# Side-chain replacements in a minibinder against a DUF5606 protein

A lone tryptophan sits on a helix of the target, a DUF5606 domain-containing protein from Bacteroidota, in a site it shares with aliphatic side chains, short strands and loops bearing acidic residues. An 87-residue minibinder is modelled against this surface.

Target sequence: MNLTEILAISGKPGLYRMVAQSKNGLIVESLDDDKRFPVYSTHQISALEEISIYTYEEDVPLKEVFEKMYNVLEGKEAMSPKSNKKEMMAFFETVLPEYNQEQVYASDVKKIIQWYNIFHKHGMLSFDDKEKEEDVADAKSEKTENDNAE

Starting binder: DRELFLEVLRFLRRLYEENGDPYVLYEQMREMVREEGRYHISPDGRPSYPVYLFLQFRSYLRRYDARGEEVDAREFFRDQFEEVEQQ

Co-folded model of the target and the binder:
């Protein structure tokens, strides 16, 4: 699973992929309808690759949370994000039992479920990890993170 | 808010001027983005200027790495300040 170019944009439903850059902004493509438009410095955006979920121990990268969900769900889509709040939180606890219940809100879990289902719909839930090598070009100081790991 | 964006941009430029190393700048931007992501899974109602600037700067690094050239972050900052002036 490669989140490197995946963005969430405030006020816009769904997820976006950064497909190009210009001097005056970013060009993004909607995962839902493949339409492209510019994103400027005035937009409020999140980079999914850099999101981590609070736990009582070490925070867990969002990509790893999606992998845990995929394993629990046996590769199937998750429940509707409009499901009962208690049901969604109970499900999330089976996925990440150590999640910090004081800092992870129901609205956060709802977003995670929404995003999982988007990725499931588009066949993006792949965890065989050949795509981890794409991050090596981003920062030379991280060159050894995949090479030296056992 | 234009003033907050300029504040972040000036901070990052000062950091680069003090260190002279574009990869130190890259790591600092990445840490700012990671801290933001820890507090806010969604960009609801918050300025996200560190995310925008990080993505722009990452693209600058990729272009220079692809060409085997030494990175000049002064060009990056000039372009970002010009963008603000065009708004």
């Amino acid at each position: 699973m490669n989140l490197t170019e995946i963005l969430a944009i405030s006020g816009k439903p769904g997820l976006y992929r950064m497909v190009a850059q210009s001097k005056n902004g970013l060009i993004v493509e909607s995962l839902d309808d493949d339409k492209r438009f510019p994103v400027y410095s005035t937009h409020q955006i999140s980079a999914l690759e850099e999101i981590s979920i609070y736990t009582y121990e070490e925070d867990v990268p969002l990509k790893e949370v999606f992998e845990k969900m995929y394993n629990v769900l046996e590769g199937k889509e998750a429940m509707s994000p409009k499901s009962n709040k208690k049901e969604m939180m109970a499900f999330f606890e089976t996925v990440l039992p150590e999640y910090n219940q004081e800092q992870v809100y129901a609205s956060d879990v709802k977003k995670i479920i929404q995003w999982y289902n988007i990725f499931h719909k588009h066949g993006m839930l792949s965890f065989d990890d050949k795509e981890k090598e794409e991050d090596v070009a981003d920062a030379k100081s991280e060159k050894t993170e995949n090479d030296n790991a056992e | 808010d234009r003033e907050l964006f300029l504040e972040v941009l000036r901070f990052l430029r000062r950091l680069y001027e003090e260190n002279g190393d574009p990869y130190v700048l890259y790591e600092q931007m990445r840490e700012m983005v990671r801290e933001e992501g820890r507090y806010h899974i969604s960009p609801d109602g918050r300025p996200s200027y560190p995310v925008y600037l990080f993505l722009q700067f990452r693209s600058y690094l990729r272009r220079y790495d692809a060409r085997g050239e030494e990175v000049d972050a002064r060009e990056f900052f000039r372009d970002q300040f010009e963008e603000v002036e065009q708004q």

All structures and outcomes here are computed, so every statement about binding is a prediction, not a measurement. Each trial makes replacements in the incumbent, the best binder so far, and is judged against it.

## Trial 1: R34F

Binder R34, on helix 2, lies against target E50 and forms a salt bridge with it. Phenylalanine here is predicted to diminish binding greatly, and the starting design remains the incumbent. The variant cannot be placed reliably on the target. A likely cause is that an uncharged ring gives the glutamate nothing to pair with.

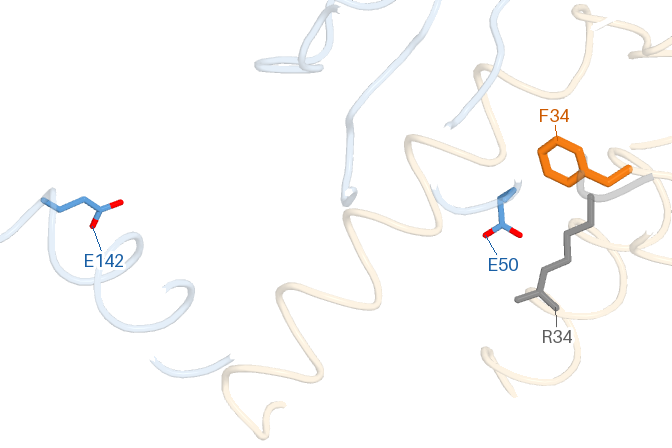
R34F beside target E50 and E142, with the old side chain gray, the new one orange and target residues blue. In every panel, a dashed line is a polar contact in that particular model; the description keeps to bonds found in a majority of the models.

## Trial 2: G37Q

Binder G37, at the end of helix 2, only grazes target I51 and S52. With glutamine, predicted affinity rises sharply, and the variant becomes the incumbent. Q37 rests against target S46 and I51 and hydrogen-bonds to the backbone of target A47 and E50. It probably fills space that glycine leaves empty, with an amide well suited to exposed main-chain groups.

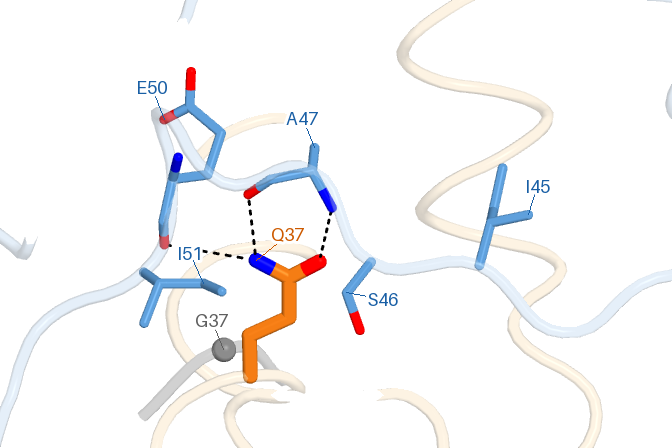
G37Q among target I45, S46, A47, E50 and I51.

## Trial 3: Y26F+E27R

Neither Y26 nor E27, on binder helix 2, keeps up a contact with the target. Predicted affinity is about the same after both are replaced, so the incumbent stays. F26 meets target A137 and D138, while R27 brushes target S141 and E145. These belong to the highly charged C-terminal tail, which may be too mobile to offer much grip.

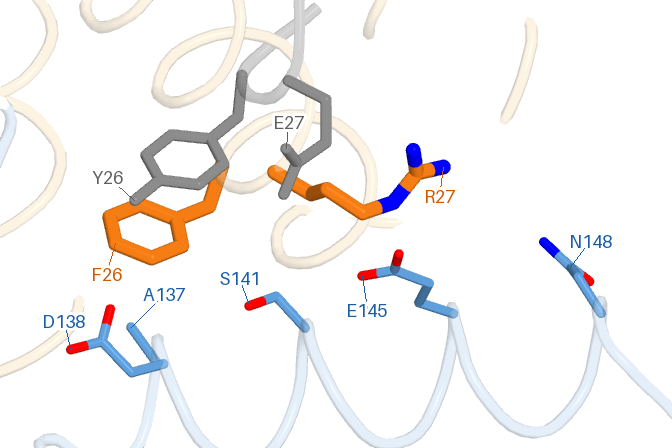
Y26F+E27R near target A137, D138, S141 and E145.

## Trial 4: R38K+I41F

In the binder loop after helix 2, R38 lies on target Y54 and pairs with target D59, while I41 nestles among target I51, D108, I112 and W115. The variant is expected to be a weaker binder and is set aside. K38 keeps arginine's partners, and F41 trades target I112 for I53. A rigid ring may fit this pocket less well, or lysine may be a poorer partner for its neighbors; the two effects cannot be separated.

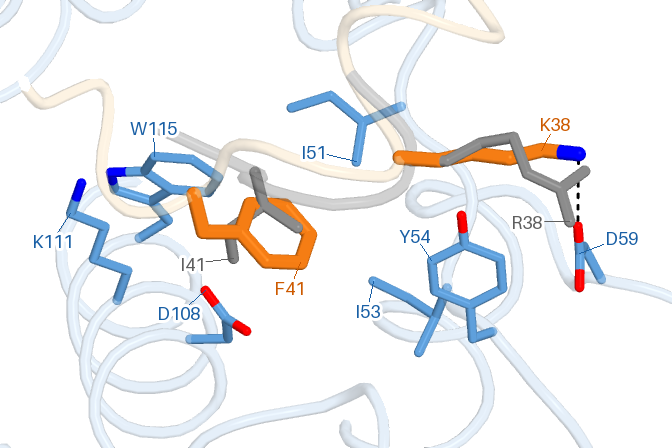
R38K+I41F with target I51, I53, Y54, D59, D108 and W115.

## Trial 5: P43E+G45D

Binder loop residue P43 touches target A8 through S10 and Q44 through S46, and the backbone of binder G45 bonds to target S10. Making both acidic leaves predicted binding roughly unchanged, and the incumbent holds. Each new residue only skims target Q44. Fresh contacts from binder H40, I41 and S42 to target Y105, D108 and S107, respectively, suggest that the loop compensates by settling differently.

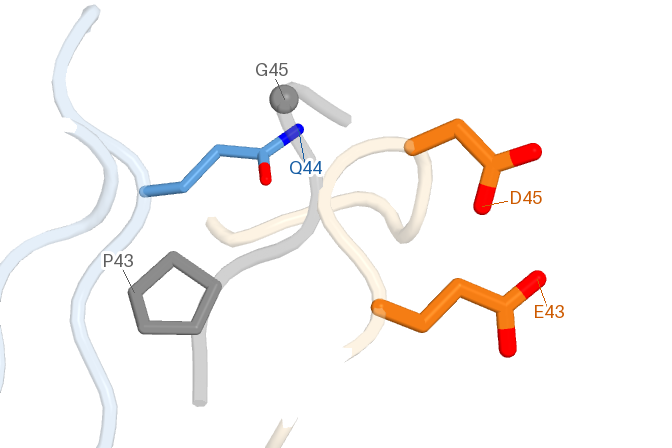
P43E+G45D near target Q44, with the old binder superposed on the new pose.

## Trial 6: V51Y+Q87T

Binder V51, on helix 3, sits against target I45 and S46, whereas the terminal Q87 has no lasting partner in the incumbent. Predicted affinity falls steeply, and the pair is discarded. No dependable bound arrangement emerges. Tyrosine is plausibly too large for the space valine occupies, although a contribution from Q87T cannot be excluded.

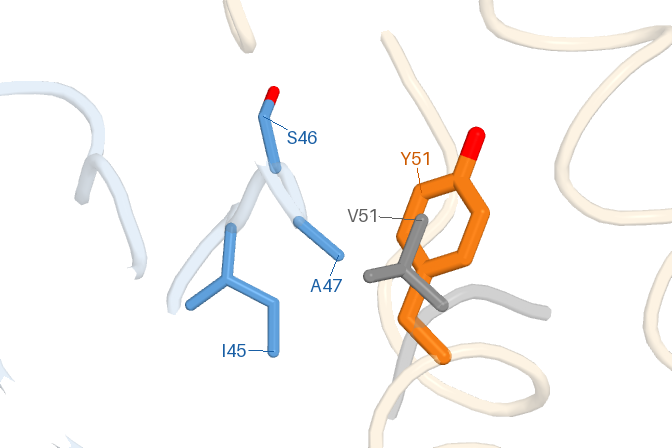
V51Y beside target I45, S46 and A47.

## Trial 7: S59A

On binder helix 3, S59 touches target Q21 and hydrogen-bonds to it. The alanine variant is expected to bind about as well and is not adopted. A59 still touches Q21, without the hydrogen bond. That bond may be worth little because water can satisfy the same groups, or new contacts elsewhere, such as binder Y52 with target I45, may offset its loss.

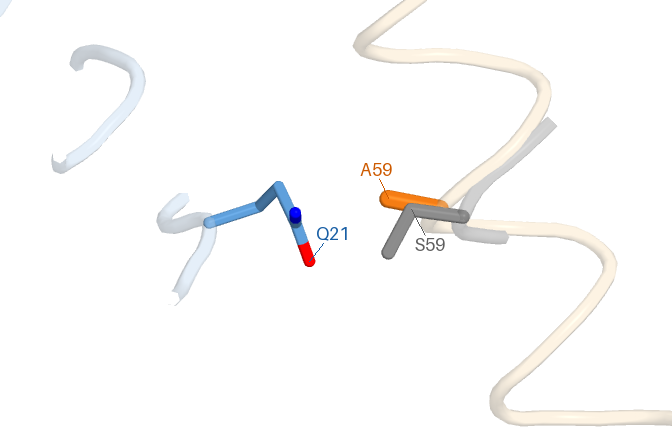
S59A next to target Q21.

## Trial 8: S42N+V51A

Binder S42 leans on target K111 from the loop, and binder V51 covers target I45 and S46. These replacements are predicted to diminish binding, so neither is kept. N42 has no stable contact, A51 reaches only I45, and binder Q37 loses its bond to the target E50 backbone. Together with trial 6, this suggests that position 51 suits a medium-sized side chain, though both trials include a second replacement.

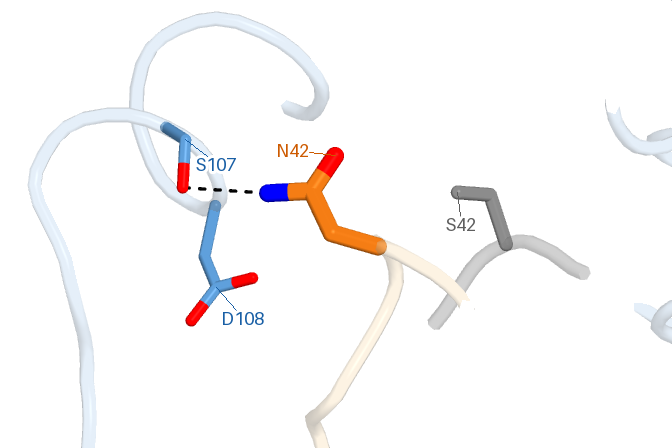
S42N near target S107 and D108, with the old binder overlaid on the new pose.

## Trial 9: Y39R+D44F

In the binder loop, Y39 rests on target Y54 and D44 lightly touches target S10. Predicted affinity holds about level, leaving the incumbent in place. R39 finds no regular partner, and F44 makes only glancing contact with target S10 and Q44. The contact between the two tyrosines therefore appears dispensable.

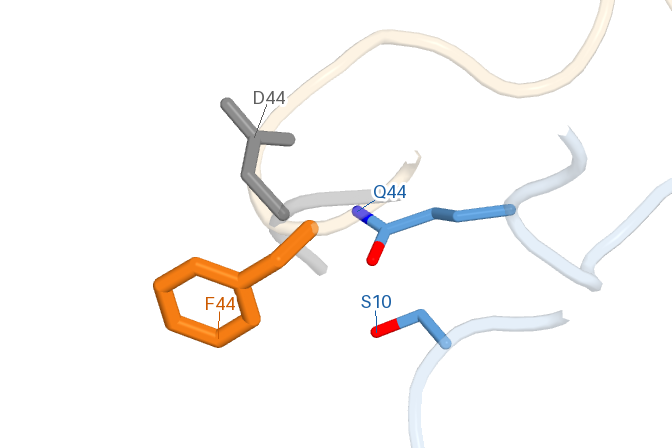
D44F near target S10 and Q44.

## Trial 10: Y39G+Q56R

Binder Y39 lies against target Y54, while Q56, on helix 3, touches target L26 and bonds to the backbone of target S22 and G25. The pair is predicted to boost binding and is carried forward.

G39 makes a main-chain to main-chain hydrogen bond with target S52, and neighboring binder R38 gains a backbone bond to target Y54. R56 stretches along target Q21, G25 and L26, hydrogen-bonding to Q21 and to the backbone of target S22 and K23. Glycine may let the loop approach more closely, while arginine brings reach and extra hydrogen-bond donors. Either or both could account for the gain.

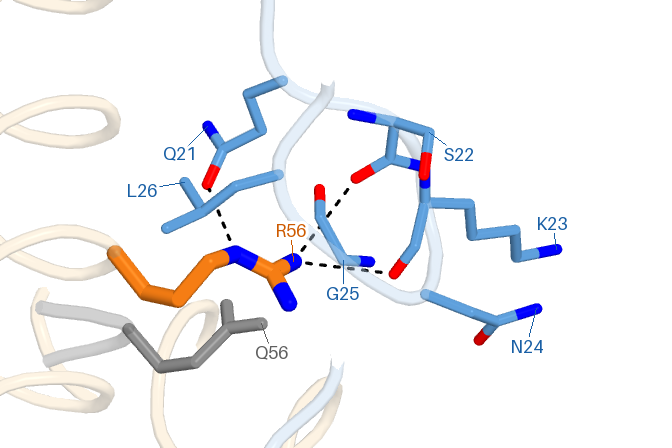
Q56R alongside target Q21 through L26.

## Trial 11: Q37H

Binder Q37 contacts target S46, E50 and I51 and bonds to the backbone of target A47 and E50. With histidine, predicted affinity falls, so glutamine stays. H37 occupies much the same space and keeps the A47 bond but loses the one to E50. Filling the space thus seems insufficient, as the ring probably cannot reproduce the geometry of glutamine's flexible amide.

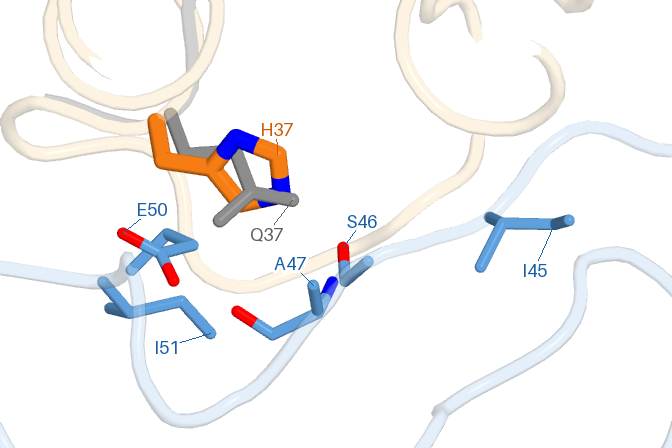
Q37H among target I45, S46, A47, E50 and I51.

## Trial 12: G45P+Y60F

Binder G45, in the loop, is only just in contact with target Q44, as is Y60, on helix 3, with target Q21. The replacements make no appreciable difference to predicted binding and are not retained. P45 and F60 keep the same faint contacts. Apparently the loop tolerates proline's constraint, and the tyrosine hydroxyl adds little.

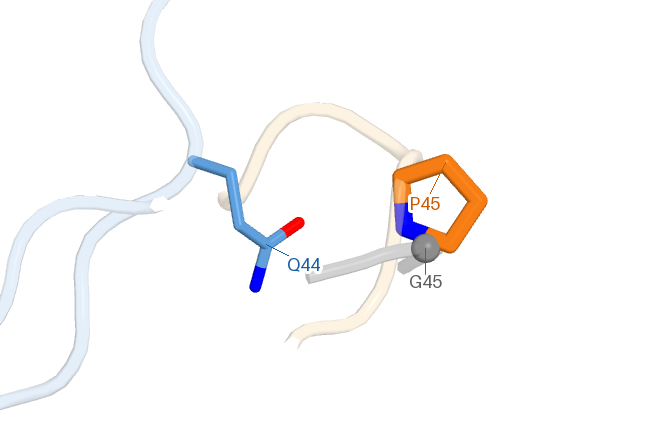
G45P beside target Q44.

## Trial 13: R38Y+Y52Q

Binder R38 has a backbone bond to target Y54 and a salt bridge to target D59. Binder Y52, on helix 3, sits against target L26, Y40 and S41. The variant is expected to be a far weaker binder and is dropped. Its position on the target is too uncertain to assign contacts. Losing the charge pair, the aromatic packing or both is the probable cause.

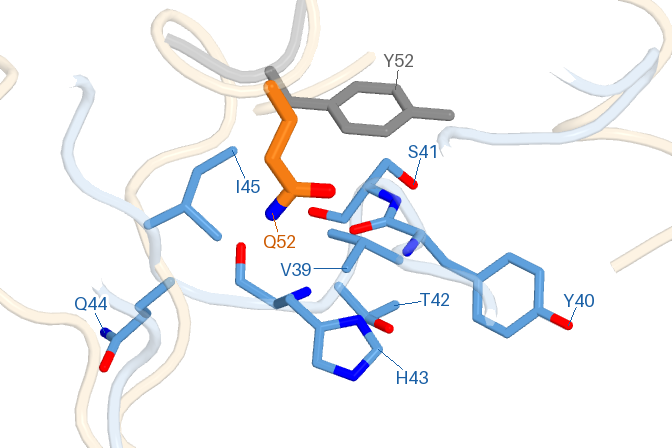
Y52Q near target V39 through I45, with the variant superposed on the earlier design's pose.

## Trial 14: D44E

In the incumbent's loop, D44 hydrogen-bonds to target S10. Lengthening it to glutamate leaves predicted affinity essentially where it is, and aspartate stays. E44 merely brushes target S10, G11 and Q44. As with phenylalanine in trial 9, the side chain at this position seems to matter little.

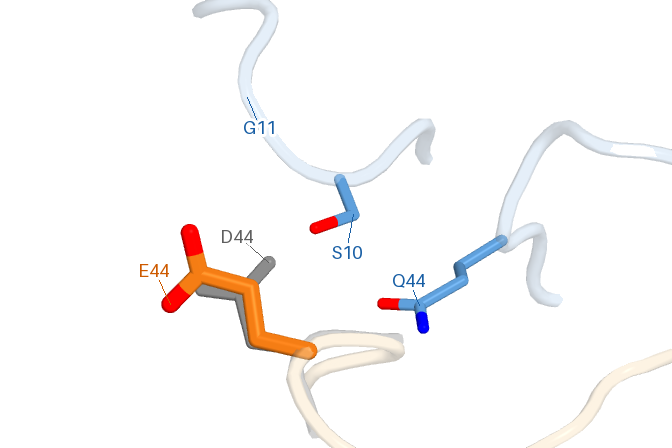
D44E with target S10, G11 and Q44.

## Trial 15: F5R+I41L

Binder F5, on helix 1, touches target S41, and binder I41 lies among target I53, D108, K111, I112 and W115. Predicted affinity rises, and this variant takes over as the incumbent.

R5 hydrogen-bonds to target S41, as binder Q87 now does too. L41 gives up target K111 and reaches target L62, while keeping the other pocket contacts. A polar partner may suit the serine better, and leucine may fit the pocket better than isoleucine or the phenylalanine of trial 4. Neither replacement is tested alone, so the credit cannot be divided.

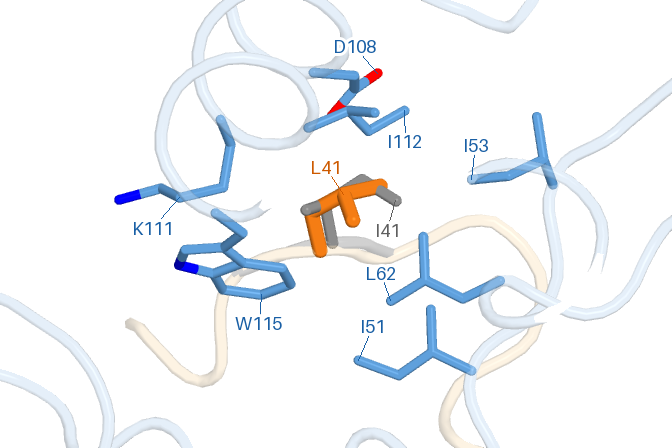
I41L among target I53, L62, D108, K111, I112 and W115.

## Trial 16: F81R

Binder F81, on helix 4, makes no persistent contact with the target. Arginine is predicted to leave binding much as it is, and the incumbent stands. R81 finds no partner either, which suggests that the position lies outside the interface.

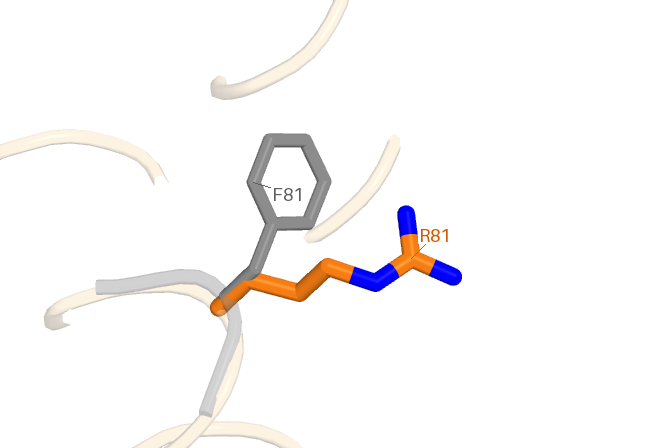
F81R with the old binder overlaid on the new pose and no target residue close enough to draw.

## Trial 17: H40R+R46E

In the binder loop, H40 grazes target I51, S52 and Y54, and R46 grazes target Q44. The variant is expected to be a comparable binder and is not taken up. R40 stays at the fringe of target I51 and S52, while E46 bonds to Q44 through its backbone. Neither side chain is closely engaged, which may explain why even a charge reversal is tolerated.

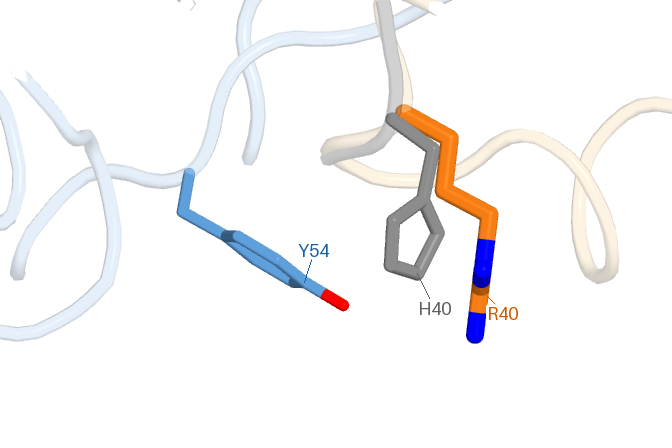
H40R near target Y54.

## Trial 18: P50L

Binder P50, early in helix 3, has no consistent target partner. With leucine, predicted affinity is about unchanged, and the incumbent is retained. L50 likewise stays clear of the target. Contacts around target E49 and E50 are reshuffled, apparently with no net benefit.

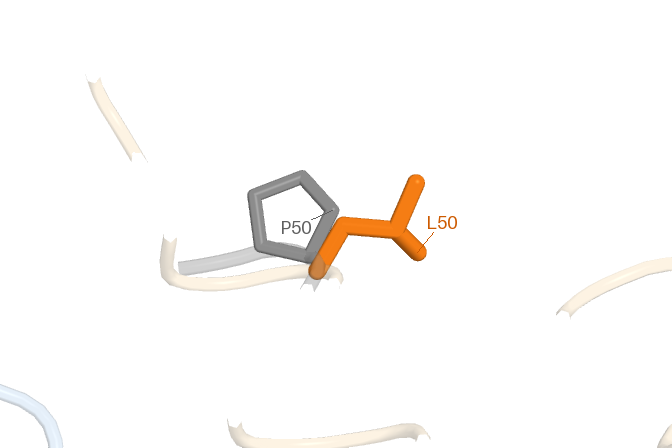
P50L, with no target residue near enough to be shown.

## The final design

The best design overall is the incumbent from trial 15, carrying F5R+G37Q+Y39G+I41L+Q56R. It is expected to be a much stronger binder than the starting design, and its interface is modelled with confidence.

Final binder: DRELRLEVLRFLRRLYEENGDPYVLYEQMREMVREEQRGHLSPDGRPSYPVYLFLRFRSYLRRYDARGEEVDAREFFRDQFEEVEQQ

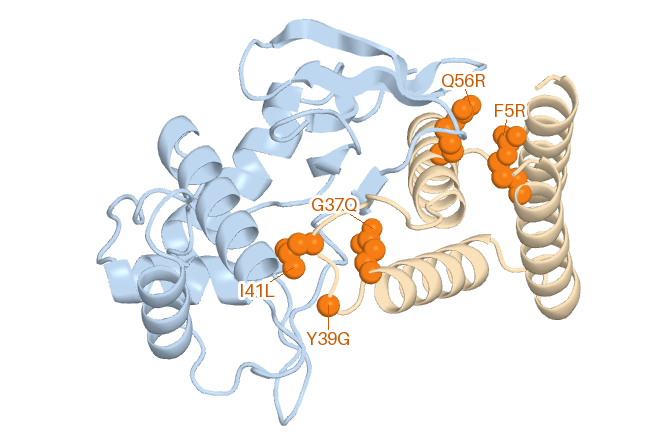
The whole final complex, with the target pale blue, the binder pale orange and side chains that differ from the start as orange spheres.

## What this target wants from a binder

The predictions favor hydrogen bonds to the target's exposed backbone, combined with well-fitted hydrophobic packing. The clearest case is glutamine at binder position 37, which bridges the main chain of target A47 and E50 and outperforms both glycine and histidine. Arginine at binder position 34, paired with target E50, also has support from a single replacement.

Other preferences rest on paired replacements and are less certain. In the binder loop, they are arginine at 38 for target D59, glycine at 39 against target S52, and leucine at 41 in the pocket by target W115. On helix 3, they are valine at 51 over target I45 and S46, tyrosine at 52 against target L26 and Y40, and arginine at 56 along target Q21 through L26. On helix 1, arginine at 5 offers target S41 a hydrogen bond.

The replacements tried at binder positions 26, 27, 40, 43 through 46, 50, 59, 60 and 81 bring little predicted change. The predictions argue against aromatic rings in place of the salt-bridging arginines at 34 and 38 or the glutamine at 37. More tentatively, they also disfavor phenylalanine at 41, a much larger or smaller side chain at 51, and loss of the ring at 52.